Q: The target is a bacterial DUF4242 domain-containing protein: MKVFMADRNLPGITMDQLAGAQQAAIQKSQDSTEQGRPVKYLRSMYVPGDDRCMCLFEAESPDDVRRVNDEAGIPYERVVEAHDLAPRS

The starting binder is a nanobody, numbered sequentially: QLQLVETGGGLVKPGGSLRLSCVVSGFPIFDLGLAWVRQAPGKELEWVSSIYPILGLTYYEDSVKGRFTISTDNAKNTLYLQMSSLKPEDTAVYYCARQLGKLRTLNVDHWGQGTQVTVSS

The two are predicted to dock like this:
């Protein structure tokens, strides 16, 4: 499976609202997986100075990630393939 | 199964106000992105406003900012558009739609039947 980033502009959002949106993304990812289209929410990076949230998902295609976010009612500017580069371990 | 029904259109003079309503059936609106889209006579469809209730976020097309307010009532499963300071240019059929996540596009997958708003002297 590949990693995708949902890139979002969320002006004025609070941390409580982000937590609610995160839970919705997790639930819809689980629903998608149960329906035979595997999607896993990984993590998000929220940059308050830019009103920007970058959310990482593991999925087979970007369309599966778009569908999950559409069903969760969470807006995005784009969904693109990404590589989560961690320090070597 | 998702159904959207608009009401509240009518004839109003310039400077007047109207509130459009959209009753949603089949899904809780809290879980949906929702939009108002309009089509003036002989013109292309124009996105007006969107709301994402889970995030508490609203988005507006530039020409309606400060005049229109989008909102929801979760208990009534209803979307609203409060229109104020109406202009003849706001004359259109207004549609309620399920907004998909892609912002600033007509990225919608379900439509209501529309309600006519006419702003005329």
């Amino acid at each position: 499976m590949k990693v995708f980033m949902a890139d979002r502009n969320l002006p004025g959002i609070t941390m409580d609202q982000l937590a609610g949106a995160q839970q919705a993304a997790i639930q819809k990812s689980q629903d998608s997986t149960e329906q035979g289209r595997p999607v896993k929410y990984l993590r998000s990076m929220y940059v308050p100075g830019d009103d920007r949230c970058m959310c990482l998902f593991e999925a087979e295609s970007p369309d599966d990630v778009r569908r999950v976010n559409d069903e969760a009612g969470i807006p995005y500017e784009r969904v693109v393939e990404a590589h989560d580069l961690a320090p070597r371990s | 199964q998702l159904q959207l029904v608009e009401t509240g259109g009518g004839l109003v003079k310039p400077g007047g106000s109207l509130r459009l309503s959209c009753v949603v059936s089949g899904f809780p609106i809290f879980d949906l992105g929702l939009a108002w889209v309009r089509q003036a006579p002989g013109k292309e469809l124009e996105w007006v406003s969107s709301i994402y209730p889970i995030l508490g976020l609203t988005y507006y097309e530039d020409s309606v900012k400060g005049r229109f307010t989008i909102s929801t009532d979760n208990a009534k499963n209803t979307l609203y558009l409060q229109m104020s300071s109406l202009k003849p240019e706001d004359t259109a059929v207004y549609y309620c739609a399920r907004q998909l996540g892609k912002l600033r596009t007509l990225n919608v997958d379900h439509w209501g039947q529309g309600t006519q708003v006419t702003v005329s002297s």

A: All structures and binding effects here are predictions from computer-built interfaces, not measurements.

Q: The first round is D31S in the binder's CDR1, where Asp31 only grazes target Glu71 and Gly73. Is the variant an upgrade or a downgrade?

A: Neither; a predicted sideways move. Ser31 grazes the same residues, suggesting the acidic group contributes little. The starting design remains the parent sequence.

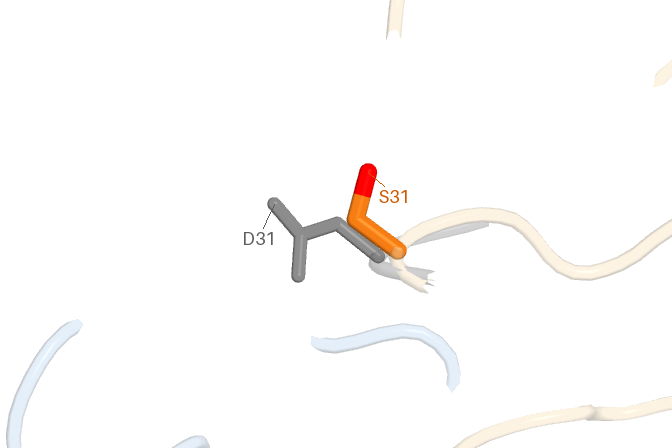
D31S is shown with the old side chain gray and the new one orange; target residues, blue in other close-ups, are too distant to appear. The close-ups each come from a single predicted structure, whose polar contacts are dashed; the description keeps to bonds found in a majority of the models.

Q: In CDR2, Leu55 rests against target Leu10, Ile13, Ala21, Ile74 and Pro75, and its backbone hydrogen-bonds to Gln17. Would binding be better or worse after L55H?

A: Neither, it is expected to be similar. His55 keeps target Ala21 and Ile74 and hydrogen-bonds to the backbone of Ala72 and Gly73, perhaps offsetting the lost hydrophobic packing. Leucine stays.

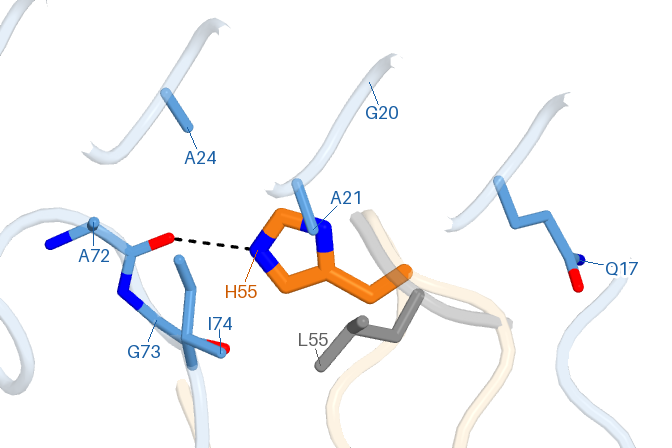
L55H is shown with target Gln17, Ala21, Ala72, Gly73 and Ile74.

Q: Arg104 in CDR3 just brushes target Glu77. So if I introduce R104K, does binding go down?

A: No, it holds steady in the prediction. Lys104 finds no lasting contact, and binder Leu103 loses its backbone hydrogen bond with target Tyr76. The position seems peripheral, and arginine stays.

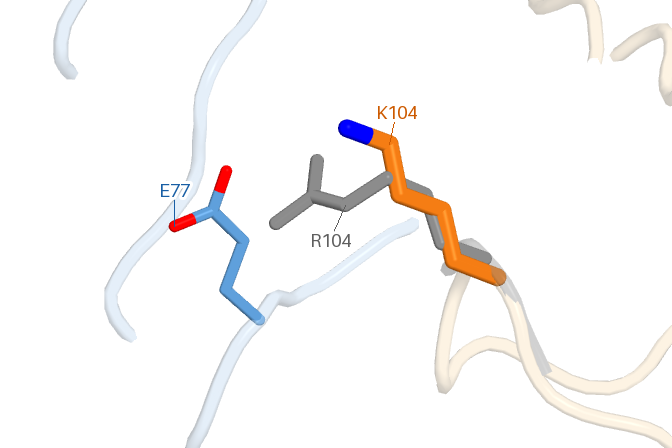
R104K is shown beside target Glu77.

Q: Tyr52 in CDR2 lies against target Gly73 and Pro75. Is Y52N an upgrade or a downgrade?

A: A predicted downgrade. No reliable bound arrangement emerges, so there are no new contacts to interpret. Aromatic rings pack well against proline, and asparagine probably cannot replace that broad surface.

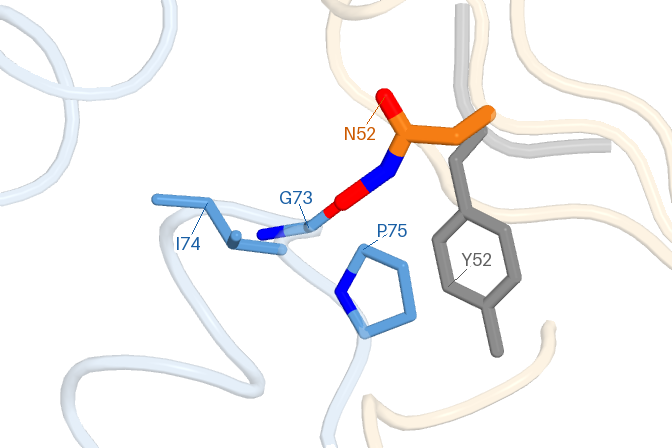
Y52N is shown with target Gly73, Ile74 and Pro75.

Q: The backbone of CDR3's Gly101 hydrogen-bonds to target Asp70 and the backbone of Tyr76. Would the binder bind better or worse after G101F?

A: Worse, according to the prediction. The binder's placement becomes uncertain, but a bulky ring may not fit where the two backbones come so close.

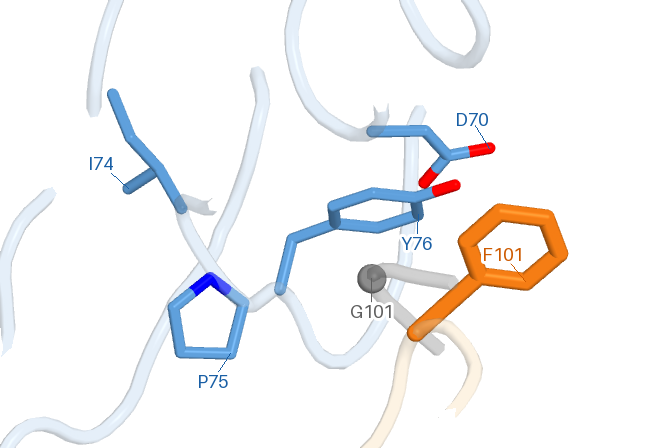
G101F is shown with target Asp70, Ile74, Pro75 and Tyr76.

Q: Back to binder Leu55, on the target's hydrophobic patch around Ile13 and Ile74. If I introduce L55V, does binding go down?

A: No, predicted binding goes up greatly, and L55V enters the parent sequence. Val55 touches only target Ile13 and Pro75, while binder Leu57 takes over from Tyr59 against target Pro11. A compact, branched side chain may seat the loop better than the larger leucine or histidine, though contacts alone don't explain so large a gain.

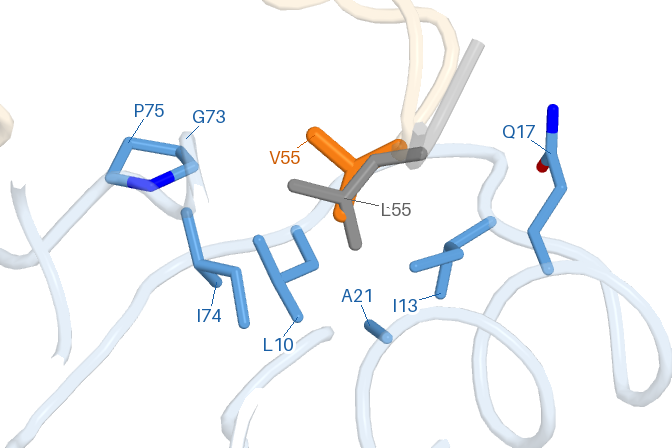
L55V is shown with target Leu10, Ile13, Gln17, Ala21, Ile74 and Pro75.

Q: Next door, Ile54 touches Ala21 on a target helix. Is I54Y an upgrade or a downgrade?

A: A downgrade, as modelled. Tyr54 reaches target Gly20 and Ala24 and hydrogen-bonds to the Gly20 backbone, while binder Leu57 shifts from target Pro11 to Ile13. Accommodating the ring may cost more than the new contacts return.

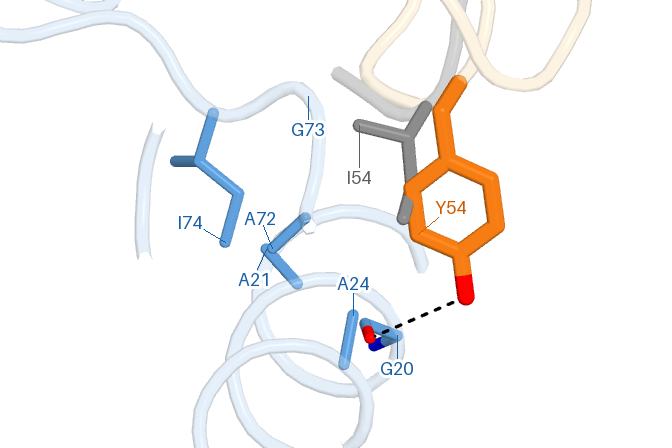
I54Y is shown with target Gly20, Ala21 and Ala24.

Q: Lys102 in CDR3 lies along target Tyr76 and Glu77, hydrogen-bonding to the latter's backbone. Better or worse after K102N?

A: Worse, by prediction. Asn102 hardly reaches either residue, and binder Leu103 loses its packing and backbone bond with target Tyr76. Lysine's length and positive charge probably suit this aromatic and acidic pair.

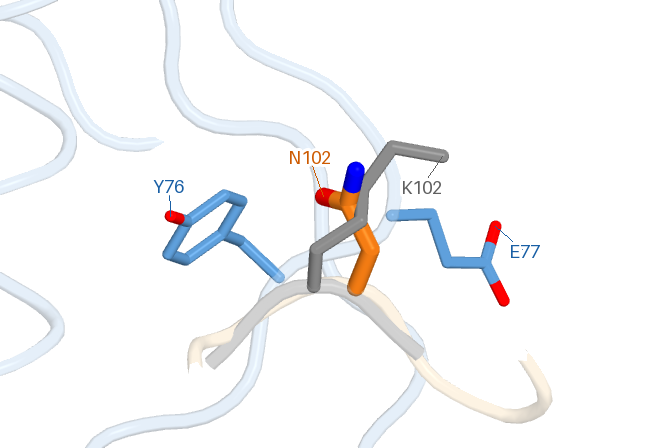
K102N is shown with target Tyr76 and Glu77.

Q: Arg98 in CDR3 hydrogen-bonds to the backbone of target Asp70. If I introduce R98T, does binding go down?

A: Yes, predicted binding drops. Thr98 has no stable target contact, binder Gly101 loses its backbone bond with target Tyr76, and binder Leu103 loses packing on Pro75 and Tyr76. Arginine's long reach may help hold CDR3 in place.

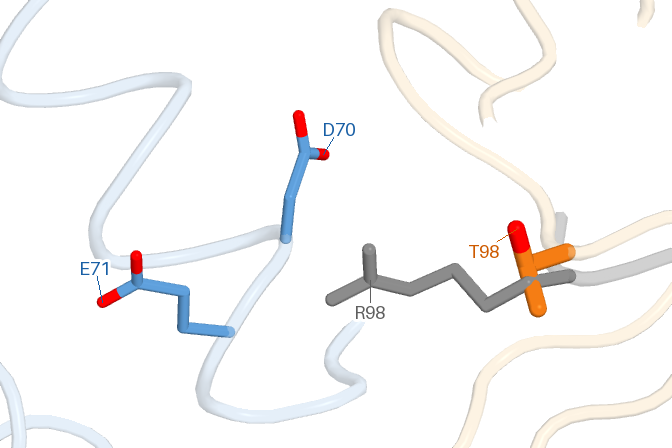
R98T is shown with target Asp70 and Glu71.

Q: Leu100 in CDR3 leans on target Asp70. Is L100V an upgrade or a downgrade?

A: Neither; a computed sideways move. Val100 still meets target Asp70, so a shorter side chain seems sufficient. The parent sequence keeps leucine.

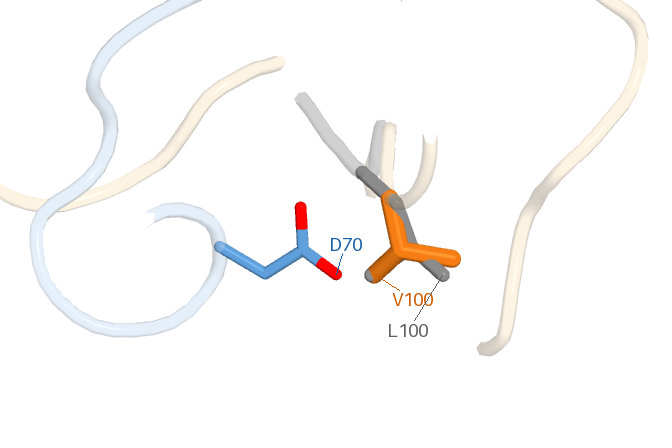
L100V is shown beside target Asp70.

Q: Take binder Arg98 again, with its bond to the target's Asp70 backbone. Would binding be better or worse after R98L?

A: Much worse, the prediction says, with no dependable bound structure. Leucine's side chain cannot donate a hydrogen bond and threonine's is short, so the position probably needs both reach and polarity.

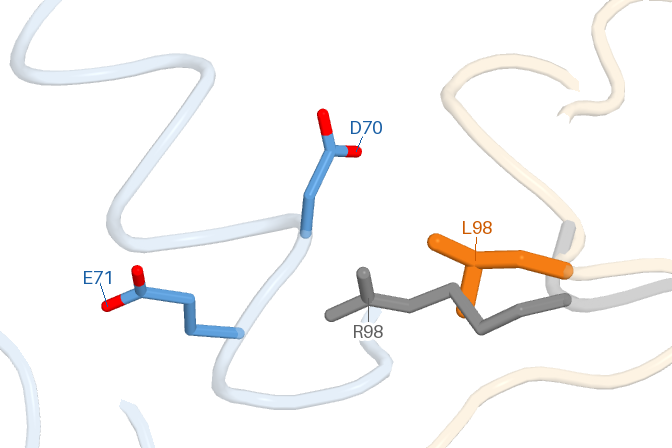
R98L is shown with target Asp70 and Glu71.

Q: Leu103 in CDR3 contacts target Pro75 and Tyr76 and shares a backbone hydrogen bond with Tyr76. If I introduce L103P, does binding go down?

A: No, it is predicted to go up, and L103P joins L55V in the parent sequence. Pro103 keeps only target Pro75, and binder Gly101 also loses its backbone bond with Tyr76. However, binder Lys102 gains a salt bridge with target Glu77, and binder Tyr52 reaches target Ile74. Proline restricts its backbone and may stiffen the loop in a useful shape.

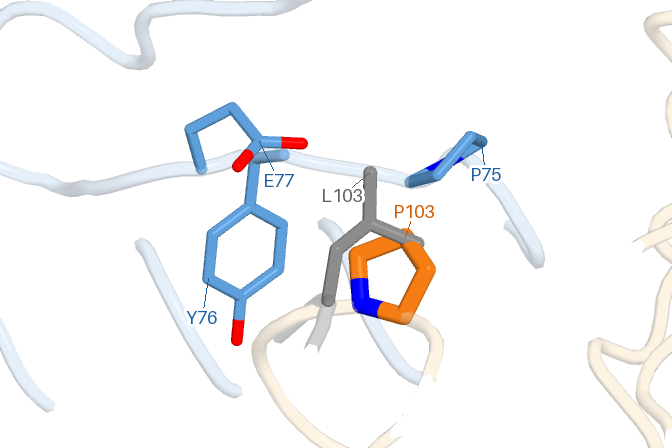
L103P is shown with target Pro75, Tyr76 and Glu77.

Q: Binder Asp31 now shares a backbone hydrogen bond with target Gly73. Is D31N an upgrade or a downgrade?

A: Neither; predicted binding is similar. Asn31 keeps that bond, which needs no particular side chain, although contacts elsewhere shift and binder Lys102 loses its salt bridge. As with serine, the charge at position 31 seems dispensable. Aspartate stays.

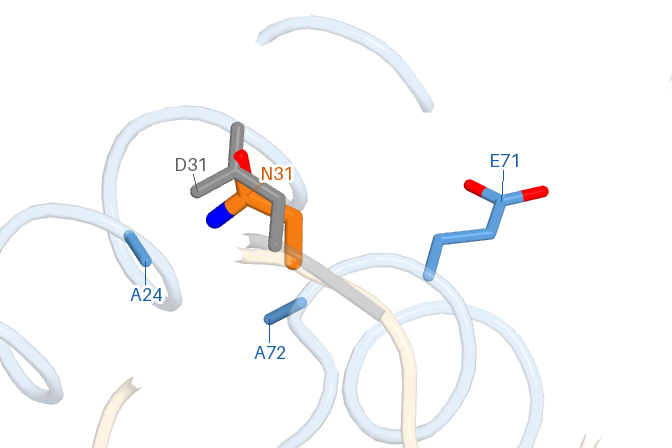
D31N is shown with target Ala24, Glu71 and Ala72.

Q: Binder Tyr52 now covers target Ile74 and Pro75. Better or worse after Y52I?

A: Far worse, as modelled. Ile52 retains only target Pro75, and neighboring CDR2 contacts rearrange. Together with the asparagine result, this suggests that tyrosine's large, flat ring matters and hydrophobicity alone is insufficient.

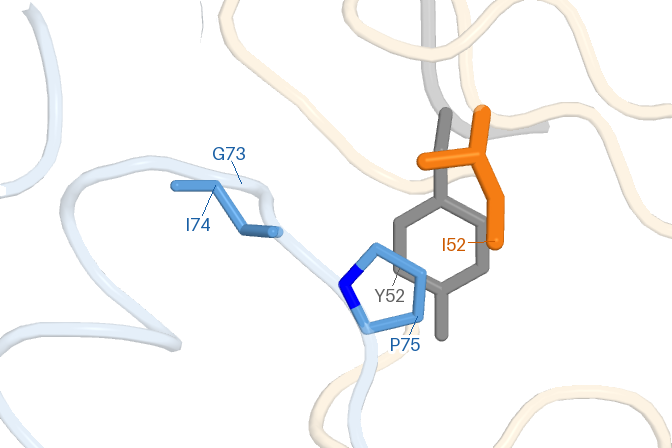
Y52I is shown with target Gly73, Ile74 and Pro75.

Q: Leu57 in CDR2 sits against Leu10 and Pro11 in a target loop. If I introduce L57F, does binding go down?

A: Yes, predicted binding drops sharply. Phe57 keeps both contacts and adds target Ile13, while binder Ile54 leaves target Ala21. The ring may push CDR2 out of position, but the contacts don't account for the size of the loss.

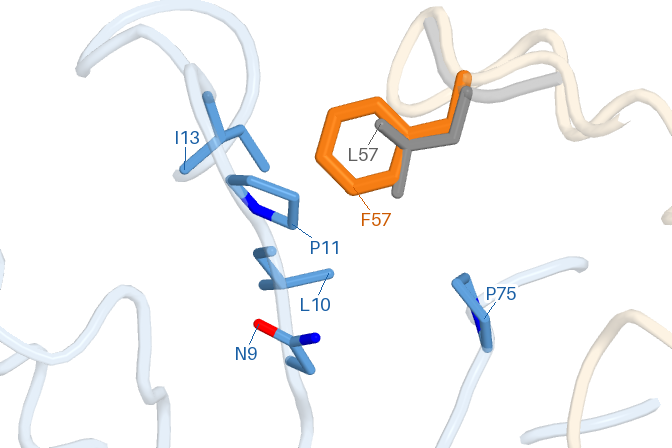
L57F is shown with target Asn9, Leu10, Pro11, Ile13 and Pro75.

Q: Binder Gly101 now has just its backbone bond to target Asp70. Is G101A an upgrade or a downgrade?

A: Neither; it is expected to be a sideways move. Ala101 keeps that bond, touches target Asn69, Asp70 and Tyr76, and restores the backbone bond with Tyr76. A salt bridge forms between binder Arg98 and target Glu71 as the one from binder Lys102 disappears. There seems to be room for a methyl group, though not for phenylalanine. Glycine stays.

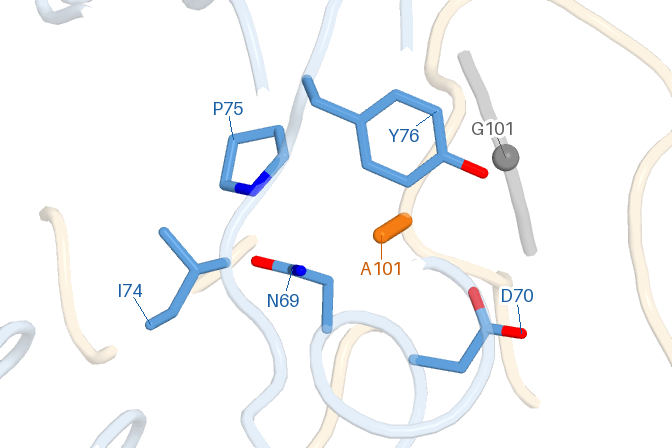
G101A is shown with target Asn69, Asp70 and Tyr76.

Q: Gln99 in CDR3 has no consistent target contact. Would the binder bind better or worse after Q99K?

A: Better, in the prediction, so Q99K is carried forward. Lys99 has no consistent contact either, while binder Lys102 loses its salt bridge and binder Pro103 leaves target Pro75. The contacts don't explain the gain; longer-range attraction to the target's acidic Asp70, Glu71 and Glu77 is one possibility.

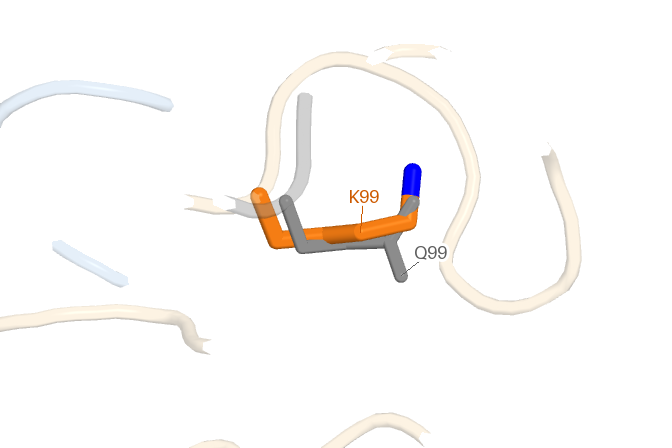
Q99K is shown with no target residue near enough to draw.

Q: Which design ranks best overall?

A: The one with the replacements L55V, L103P and Q99K, predicted to bind far better than the start, with a confidently modelled interface: QLQLVETGGGLVKPGGSLRLSCVVSGFPIFDLGLAWVRQAPGKELEWVSSIYPIVGLTYYEDSVKGRFTISTDNAKNTLYLQMSSLKPEDTAVYYCARKLGKPRTLNVDHWGQGTQVTVSS

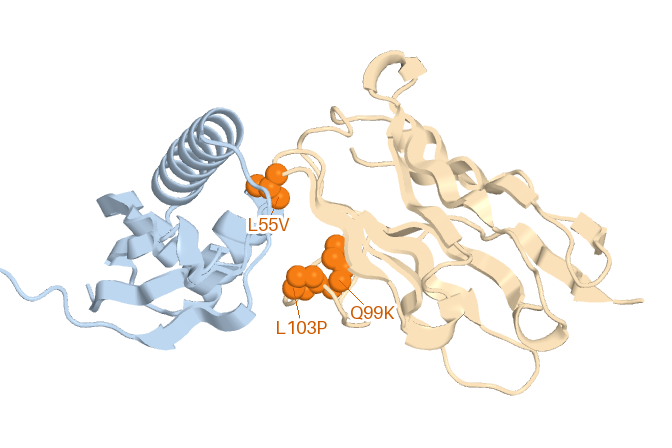
The whole final complex is shown with the target pale blue, the binder pale orange and side chains that differ from the start as orange spheres.

Q: What does this target want from a binder?

A: The predictions favor a closely fitted, hydrophobic CDR2: aromatic Tyr52 on target Ile74 and Pro75, Ile54 on target Ala21, compact Val55 on target Ile13 and Pro75, and Leu57 on target Leu10 and Pro11.

In CDR3, they favor leucine or valine at 100 against target Asp70, glycine or alanine at 101 so the backbone can bond to target Asp70 and Tyr76, and a long, positive Lys102 beside target Glu77. Arg98, Lys99 and Pro103 are also preferred, perhaps for loop shape or charge, although they make no steady target contact in the final model.

They argue against aromatic rings at binder positions 54, 57 and 101, against removing the ring at 52, and against shorter, uncharged residues at 98 and 102. Extra contacts alone are a poor guide to predicted binding here; the size and shape of each side chain appear to matter more.